# Two Helices Against a Kinase: Mutations in Question

What is the target, and how does the starting design sit on it? The target is a putative serine/threonine protein kinase, and the sequence used here may be just one domain of it.

Target sequence: MTRCGTPAWTAPEIIRGEKYSEKADLYSFGVVMWEMLTRKQPYAGRNFMGVSLDVLEGKRPQIPQDCPAEYKKIMKKCWHNKPEKRPKMEDVVTFLDSLIGEDNDRDQP

Starting binder, 77 residues: MSERARRRFYRLFLRSARSDYRRAIRRRRRLEREAGRRSRRAIYRRILRFLARLAKSRARKFDEALAEVEEEDDDDQ

Modelled complex:
Amino acid sequence: MTRCGTPAWTAPEIIRGEKYSEKADLYSFGVVMWEMLTRKQPYAGRNFMGVSLDVLEGKRPQIPQDCPAEYKKIMKKCWHNKPEKRPKMEDVVTFLDSLIGEDNDRDQP
Amino acid sequence: MSERARRRFYRLFLRSARSDYRRAIRRRRRLEREAGRRSRRAIYRRILRFLARLAKSRARKFDEALAEVEEEDDDDQ
Repeated sequence: MTRCGTPAWTAPEIIRGEKYSEKADLYSFGVVMWEMLTRKQPYAGRNFMGVSLDVLEGKRPQIPQDCPAEYKKIMKKCWHNKPEKRPKMEDVVTFLDSLIGEDNDRDQP
Repeated sequence: MSERARRRFYRLFLRSARSDYRRAIRRRRRLEREAGRRSRRAIYRRILRFLARLAKSRARKFDEALAEVEEEDDDDQ
């Protein structure tokens, strides 16, 4: 069904064969955020079926303690088990743009 | 929009994600190389900029897939 390179990107509702929406894309985006930050493979050492079971049980990749707080916040919202709790992608865009802009403002005279 | 058109929309939209995210992870090698030459903060800013571009692209593809499916529904009239 999905061939995203790893099953770790597949939202739990898709694994369960339930109705799904664009919010499944937010789940995948959250896992990608984790991979970009850590440069590690999510669920390392688990095979395809094992990752699927972990995802269904609510297990998520371990967030490092030095992860910036705002990055952690949005990443966790994106990979929420319930699709309706996940943000819209446009909200993620706005949030990321604000983080970039705040960093620039801090450096100005 | 019909239920059939709605299911087709989500299938098209979610299938396009496969290529985008696979490409993003492959480009992580470039970020790893830069990590050996740049500060942690500079790498973090590069990650944020990349993710913002990716999110914008995904949002745009949502609108495009929706428009494409709605055009197909017009053929039923």

The binder lies on the target with two helices. On helix 1, Y10 and L14 meet the target's Y20, Y21 reaches into a pocket lined by W9, D25, S28, F29 and V32, and R28 sits near E35 and R39. On helix 2, L48, L51, L54 and A55 cover a greasy surface that includes F29, M33, M89, Y71, L99 and I100. Around it, R41 and R45 pair with D103, K56 with D97, and R58 with D25.

Each mutant is built on the incumbent, the best design so far, and replaces it only if it is predicted to bind better. These structures and binding effects are all computed estimates, and only experiments could confirm them.

## F62Y

F62, late in helix 2, rests against the target's E22. Does F62Y leave binding intact?

Yes, and it is predicted to improve it, so F62Y becomes the incumbent. Y62 touches the same E22 that F62 did. The added hydroxyl may suit a charged neighbor better than a purely greasy ring does, though the contacts show no new bond to prove it.

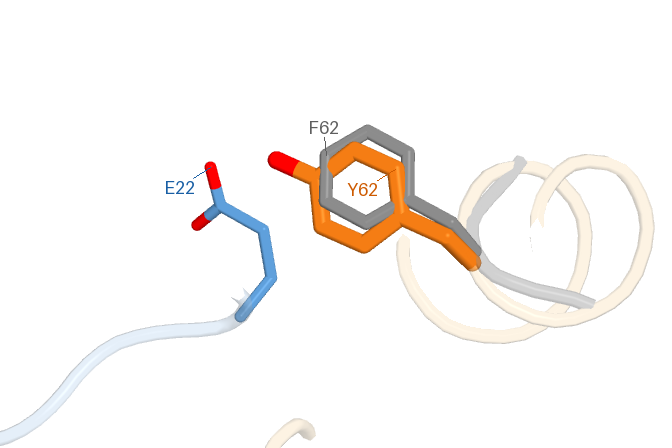
Close-up of F62Y with the target's E22; the old side chain is gray, the new one orange and the target blue. Throughout, dashed lines are the polar contacts of just the one model drawn; some don't hold up in repeat predictions, and the text doesn't count them.

## A17Q

A17 is on helix 1, where its small side chain only grazes the target's D25. Does A17Q make the association less stable?

No, predicted stability is about the same, and the incumbent stays. Q17 gains hydrogen bonds to D25 and S28, while R41, far along the binder, loses its salt bridge with D103. One possible reason for so little gain is that a polar side chain gives up bonds with water to make new ones here.

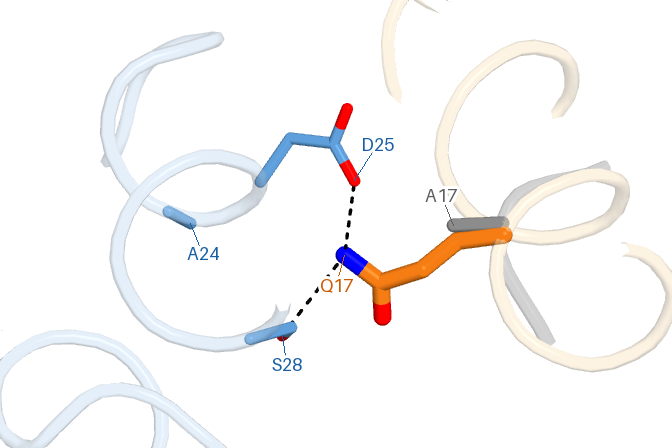
Close-up of A17Q with the target's A24, D25 and S28.

## R58M

R58, on helix 2, forms a salt bridge with the target's D25 and lies against M89. Does R58M undermine what the incumbent already does well?

Yes, it is predicted to undermine it badly, and the incumbent stays. M58 still touches D25 and now F29, but it has no charge to offer D25. Binder Y21 also loses its hydrogen bond to D25 and its contact with F29. The lost charge pairing is the likeliest cause.

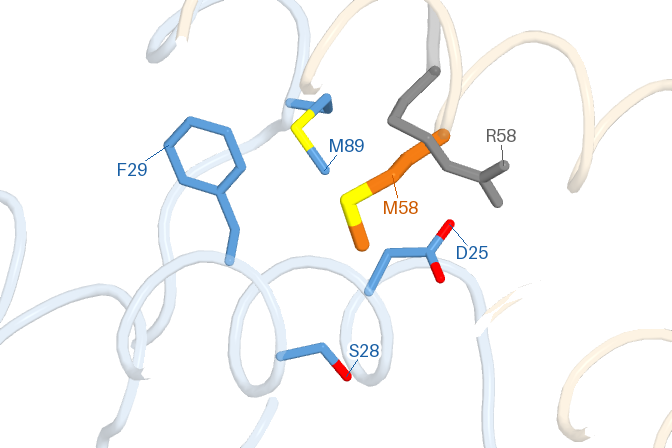
Close-up of R58M with the target's D25, S28, F29 and M89.

## A17R + L31R + E32I

All three positions are on helix 1: A17 near the target's D25, L31 beside M36, and E32 against R39. Does the triple mutant leave binding intact?

No, the model expects weaker binding, and the incumbent stays. R17 gains a hydrogen bond to S28 and touches D25, but R31 finds no lasting partner. I32 still touches R39 without the negative charge that E32 offered, which may be part of the cost. The three mutations come together, so the blame cannot be divided.

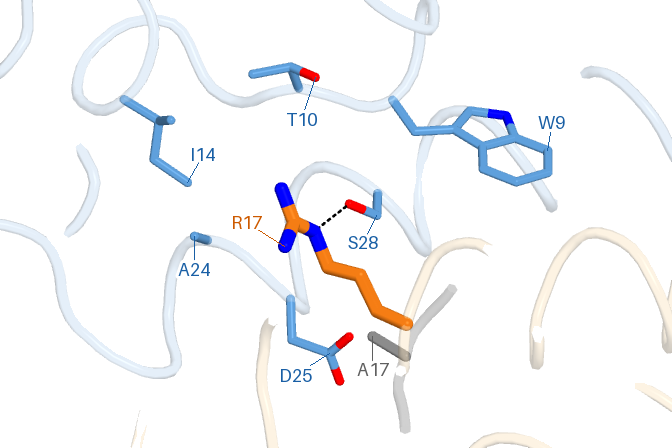
Close-up of A17R with the target's W9, T10, I14, A24, D25 and S28.

## A55R

A55, on helix 2, nestles against the target's F29 and M89. Does A55R make the association less stable?

Yes, the association is predicted to become far less stable, and the incumbent stays. The model finds no reliable placement for this mutant, so its new contacts cannot be read. Arginine is long and charged, and probably does not fit where a small side chain sits close to two greasy ones.

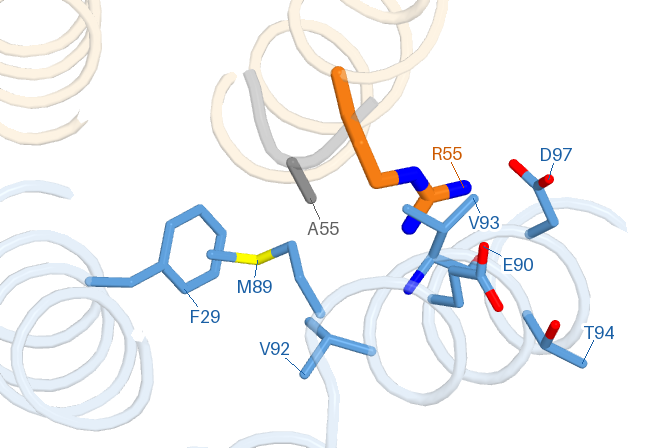
Close-up of A55R, laid onto the earlier design's pose, with the target's F29, M89, E90, V92, V93, T94 and D97.

## Y10L + Y21Q + R28K

These three are spread along helix 1. Y10 touches the target's Y20 and S21 and bonds to the backbone of Y20; Y21 fills the pocket around W9, D25, S28, F29 and V32; R28 lies against M36 and R39. Does the triple mutant undermine what the incumbent does well?

No, it is predicted to build on it, and all three mutations carry forward. That is surprising from two of the positions: L10 keeps only Y20, and Q21 has little more than a passing touch on W9 and S28. K28, however, gains a salt bridge with E35, contact with K40 and a hydrogen bond to that residue's backbone. The new charge pairing may outweigh the losses, but the mutations are not tested apart.

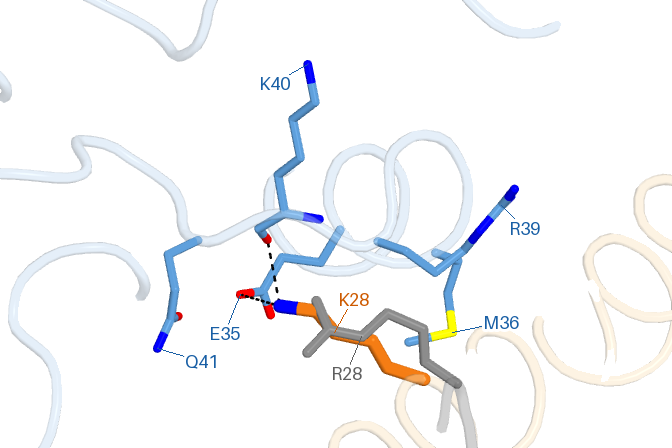
Close-up of R28K with the target's E35, M36, R39, K40 and Q41.

## R6T

R6, near the start of helix 1, lies along the target's K19 and bonds to the backbone of Y20. Does R6T leave binding intact?

No, it is predicted to impair binding severely, and the incumbent stays. T6 has no lasting contact with the target, and binder L14 lets go of Y20 as well. Threonine is probably too short to replace arginine's reach.

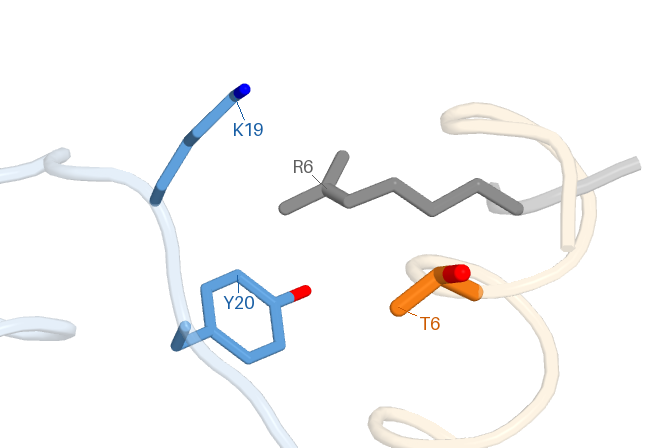
Close-up of R6T with the target's K19 and Y20.

## L51P

L51 sits mid-helix 2, among the target's F29, M33, M36 and Y71. Does L51P make the association less stable?

Yes, much less stable by prediction, and the incumbent stays. No trustworthy placement emerges for the mutant. Proline tends to break helices, so the damage probably reaches beyond this one side chain.

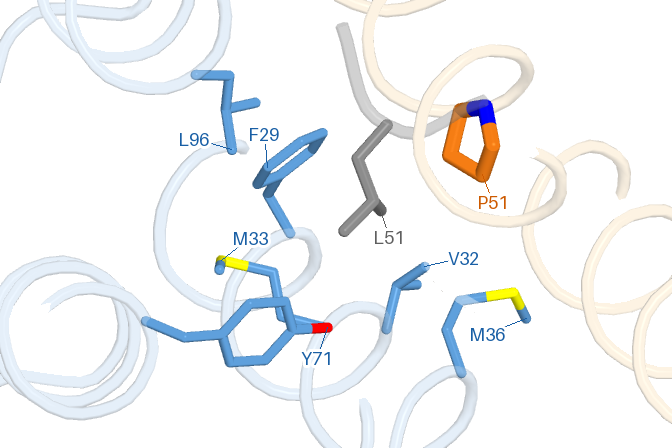
Close-up of L51P, laid onto the earlier design's pose, with the target's F29, V32, M33, M36, Y71 and L96.

## I43K

I43, early in helix 2, just grazes the target's R39. Does I43K undermine what the incumbent does well?

Yes, the model predicts a large loss, and the incumbent stays. K43 places a positive charge near the positive R39, and binder L31 loses its own contact with R39, while R49 gains one with I100. Repulsion between like charges is a plausible reason, though such modest contact changes hardly account for so large a drop.

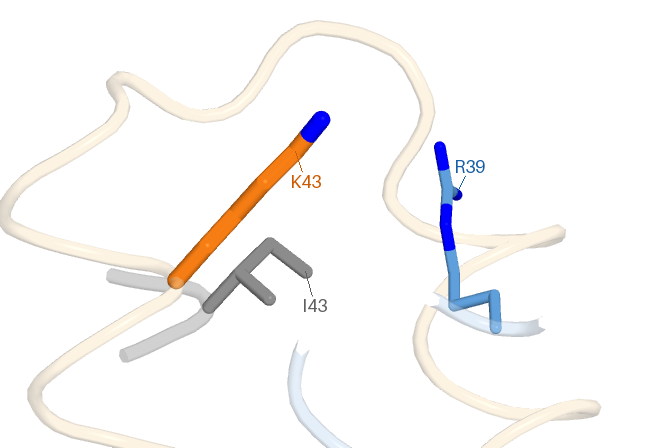
Close-up of I43K with the target's R39.

## E32L + R45M + R58L

E32, on helix 1, touches the target's R39. On helix 2, R45 pairs with D103 and R58 with D25. Does this triple mutant leave binding intact?

No, binding is predicted to be severely impaired, and the incumbent stays. M45 still touches D103 and adds I100, and L58 keeps M89, but both salt bridges are gone. L32 still rests on R39. Binder R29 gains a salt bridge with E35, while R6 loses K19 and Y20. Losing two charge pairings probably hurts, although this mutant cannot say which mutation matters most.

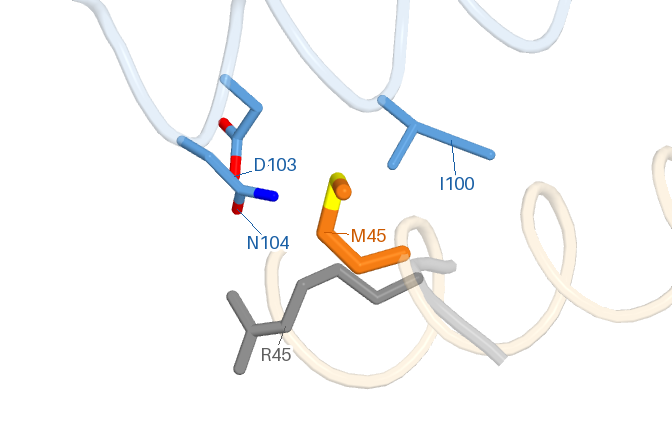
Close-up of R45M with the target's I100, D103 and N104.

## L48K

L48, on helix 2, lies against the target's Y71, L99 and I100. Does L48K make the association less stable?

Yes, far less stable by prediction, and the incumbent stays. K48 keeps Y71 and I100 but loses L99, and binder R41 drops its salt bridge with D103. A charged side chain is likely a poor match for such a greasy patch.

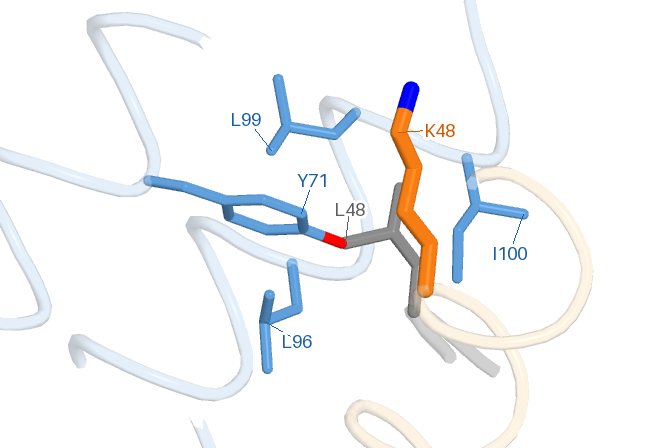
Close-up of L48K with the target's Y71, L96, L99 and I100.

## L14F

L14, on helix 1, touches only the target's Y20. Does L14F undermine what the incumbent does well?

No, it is predicted to build on it, and L14F joins the incumbent. F14 keeps Y20 and also reaches E22, A24 and D25. The larger ring probably covers surface that leucine leaves open.

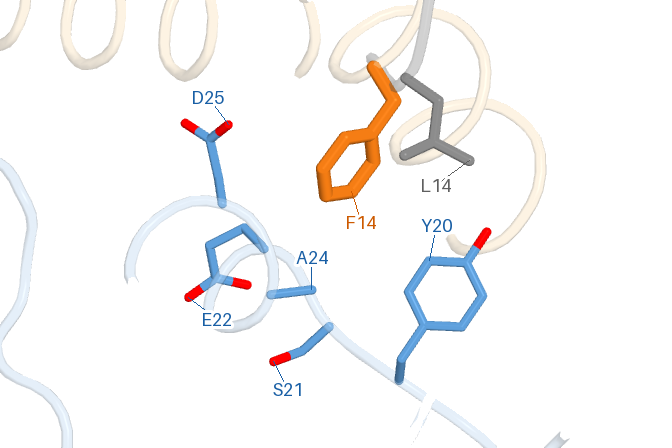
Close-up of L14F with the target's Y20, S21, E22, A24 and D25.

## R58M, on the newer incumbent

R58 still pairs with the target's D25 and lies against M89, now in a binder with a different helix 1. Does R58M leave binding intact here?

No, the predicted impairment is again large, and the incumbent stays. M58 touches D25 and M89, but the salt bridge is gone. The whole pose shifts, and at the far end E3 and R6 lose their contacts with K19. As before, the missing charge is the likeliest reason.

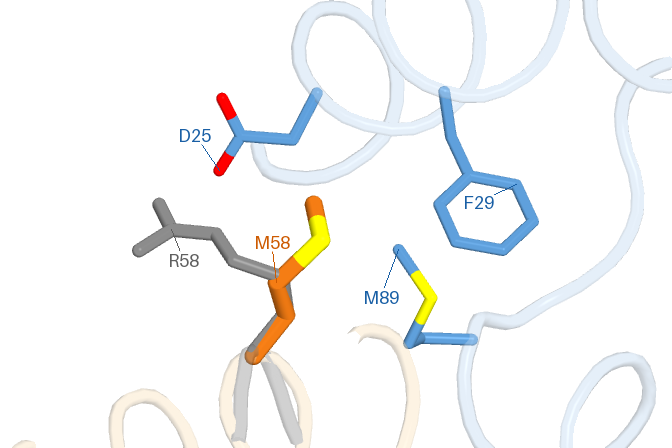
Close-up of R58M with the target's D25, F29 and M89.

## A52F

A52, on helix 2, lies near the target's L96, D97 and I100 with little real contact. Does A52F make the association less stable?

Yes, it is predicted to become much less stable, and the incumbent stays, even though F52 presses against all three residues and V93 too. Meanwhile binder R6 loses K19 and its bond to the backbone of Y20. The ring may simply be too bulky here, gaining local contact at the expense of the far end.

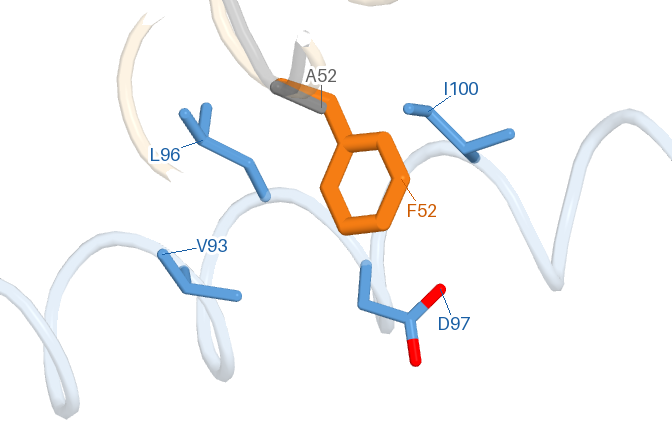
Close-up of A52F with the target's V93, L96, D97 and I100.

## A24V + I43L + A52K

A24, on helix 1, lies near the target's V32 and M36. On helix 2, I43 grazes R39 and A52 sits by L96, D97 and I100. Does this triple mutant undermine what the incumbent does well?

Yes, the model predicts that it does, and the incumbent stays. V24 settles against V32, while L43 has no lasting contact. K52 forms a salt bridge with D97, but binder K56 loses the one it had with that same residue. The swap may leave little net gain in charge pairing; the contacts do not show which mutation causes the decline.

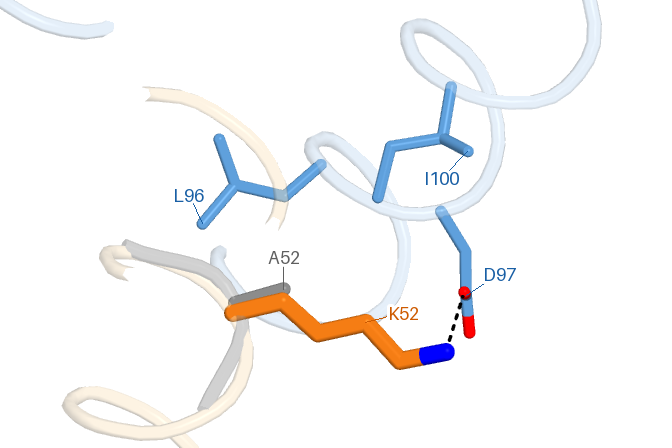
Close-up of A52K with the target's L96, D97 and I100.

## A17Q, on the newer incumbent

A17, on helix 1, now has no lasting contact with the target. Does A17Q leave binding intact?

Yes, essentially untouched by prediction, so the incumbent stays. Q17 again bonds to D25 and S28, and this time no other contact is lost. These bonds seem to be worth little, perhaps because water could satisfy the same polar groups.

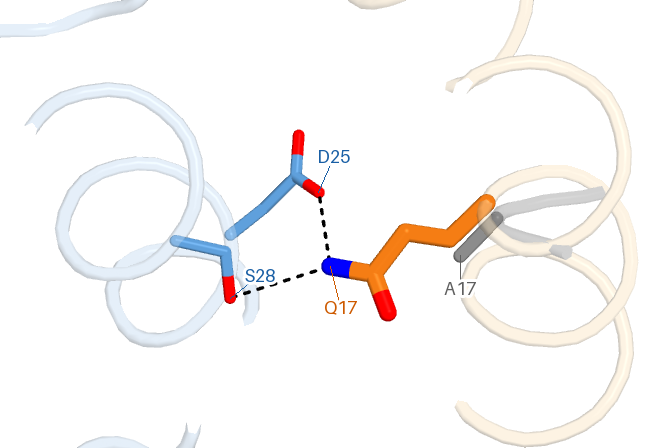
Close-up of A17Q with the target's D25 and S28.

## L51F

L51, on helix 2, is still surrounded by the target's F29, M33, M36 and Y71. Does L51F make the association less stable?

Yes, far less stable by prediction, and the incumbent stays. The model cannot place this mutant with confidence, so its contacts stay unknown. Phenylalanine is greasy like leucine, so its larger, rigid ring is the more likely problem.

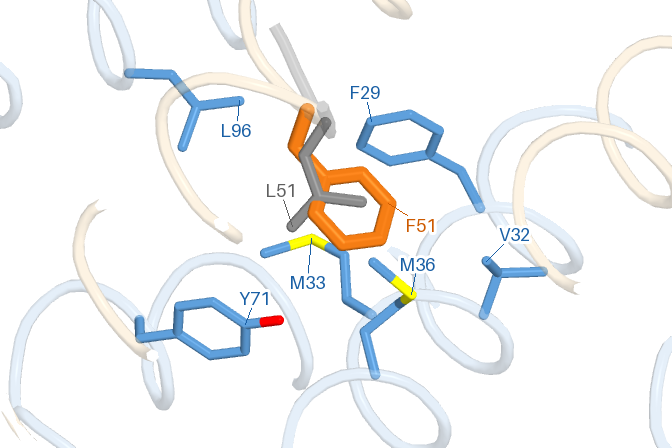
Close-up of L51F with the target's F29, V32, M33, M36, Y71 and L96.

## K28R + L31F + F50V

On helix 1, K28 pairs with the target's E35 and L31 touches R39; on helix 2, F50 meets M36. Does this triple mutant undermine what the incumbent does well?

No, it is predicted to keep pace, without displacing the incumbent. R28 gives up E35 and bonds to the backbone of M36 instead of K40. F31 loses its contact, while V50 keeps M36. Binder R22 now pairs with E35, which may make up for what R28 gives up.

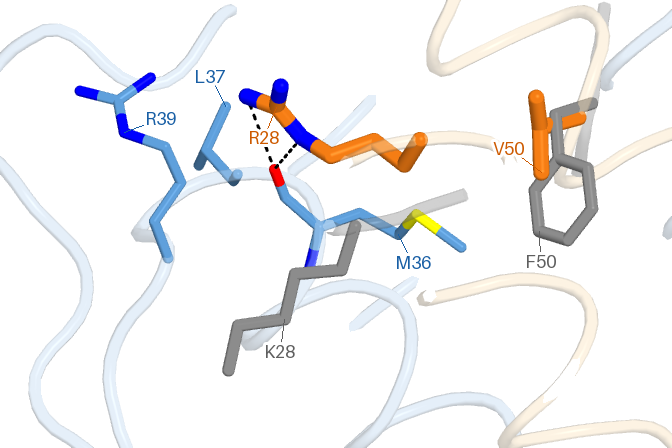
Close-up of K28R and F50V, the old binder laid onto the new pose, with the target's M36, L37 and R39.

## What does this target want from a binder?

The best design carries F62Y, Y10L, Y21Q, R28K and L14F, and is predicted to bind far better than the starting one.

Final binder: MSERARRRFLRLFFRSARSDQRRAIRRKRRLEREAGRRSRRAIYRRILRFLARLAKSRARKYDEALAEVEEEDDDDQ

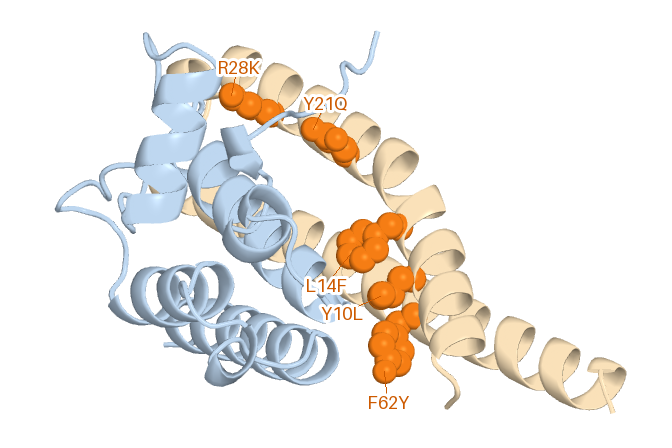
The whole final complex, with the target in pale blue, the binder in pale orange and the side chains that differ from the start as orange spheres.

The predictions favor a greasy center on helix 2. Position 51 wants leucine, since both proline and phenylalanine fail there, and position 48 wants a greasy side chain rather than lysine against Y71, L99 and I100. Position 55 does best small, beside F29 and M89. Position 52 also seems to prefer alanine: phenylalanine fails alone, and lysine appears only in a weaker group.

Around that center, charge matters. R58 opposite D25 is the clearest case, failing as methionine twice and as leucine within a group. R45 opposite D103 is probably worth keeping too, though it is only tested in company. Position 43 should not carry a positive charge toward R39.

On helix 1, the predictions favor a long arginine at position 6, reaching K19 and the backbone of Y20, and an aromatic ring at 14. Tyrosine is preferred over phenylalanine at 62, on helix 2, near E22. Lysine at 28 arrives in a successful group, but arginine in another group does about as well, so the need there may be only for a long, positive side chain. Position 17 accepts glutamine without reward.

Above all, extra contact is no guarantee. A52F touches more of the target and is still predicted to bind far worse, so a new side chain should be judged by what the rest of the binder loses as well as by what it gains.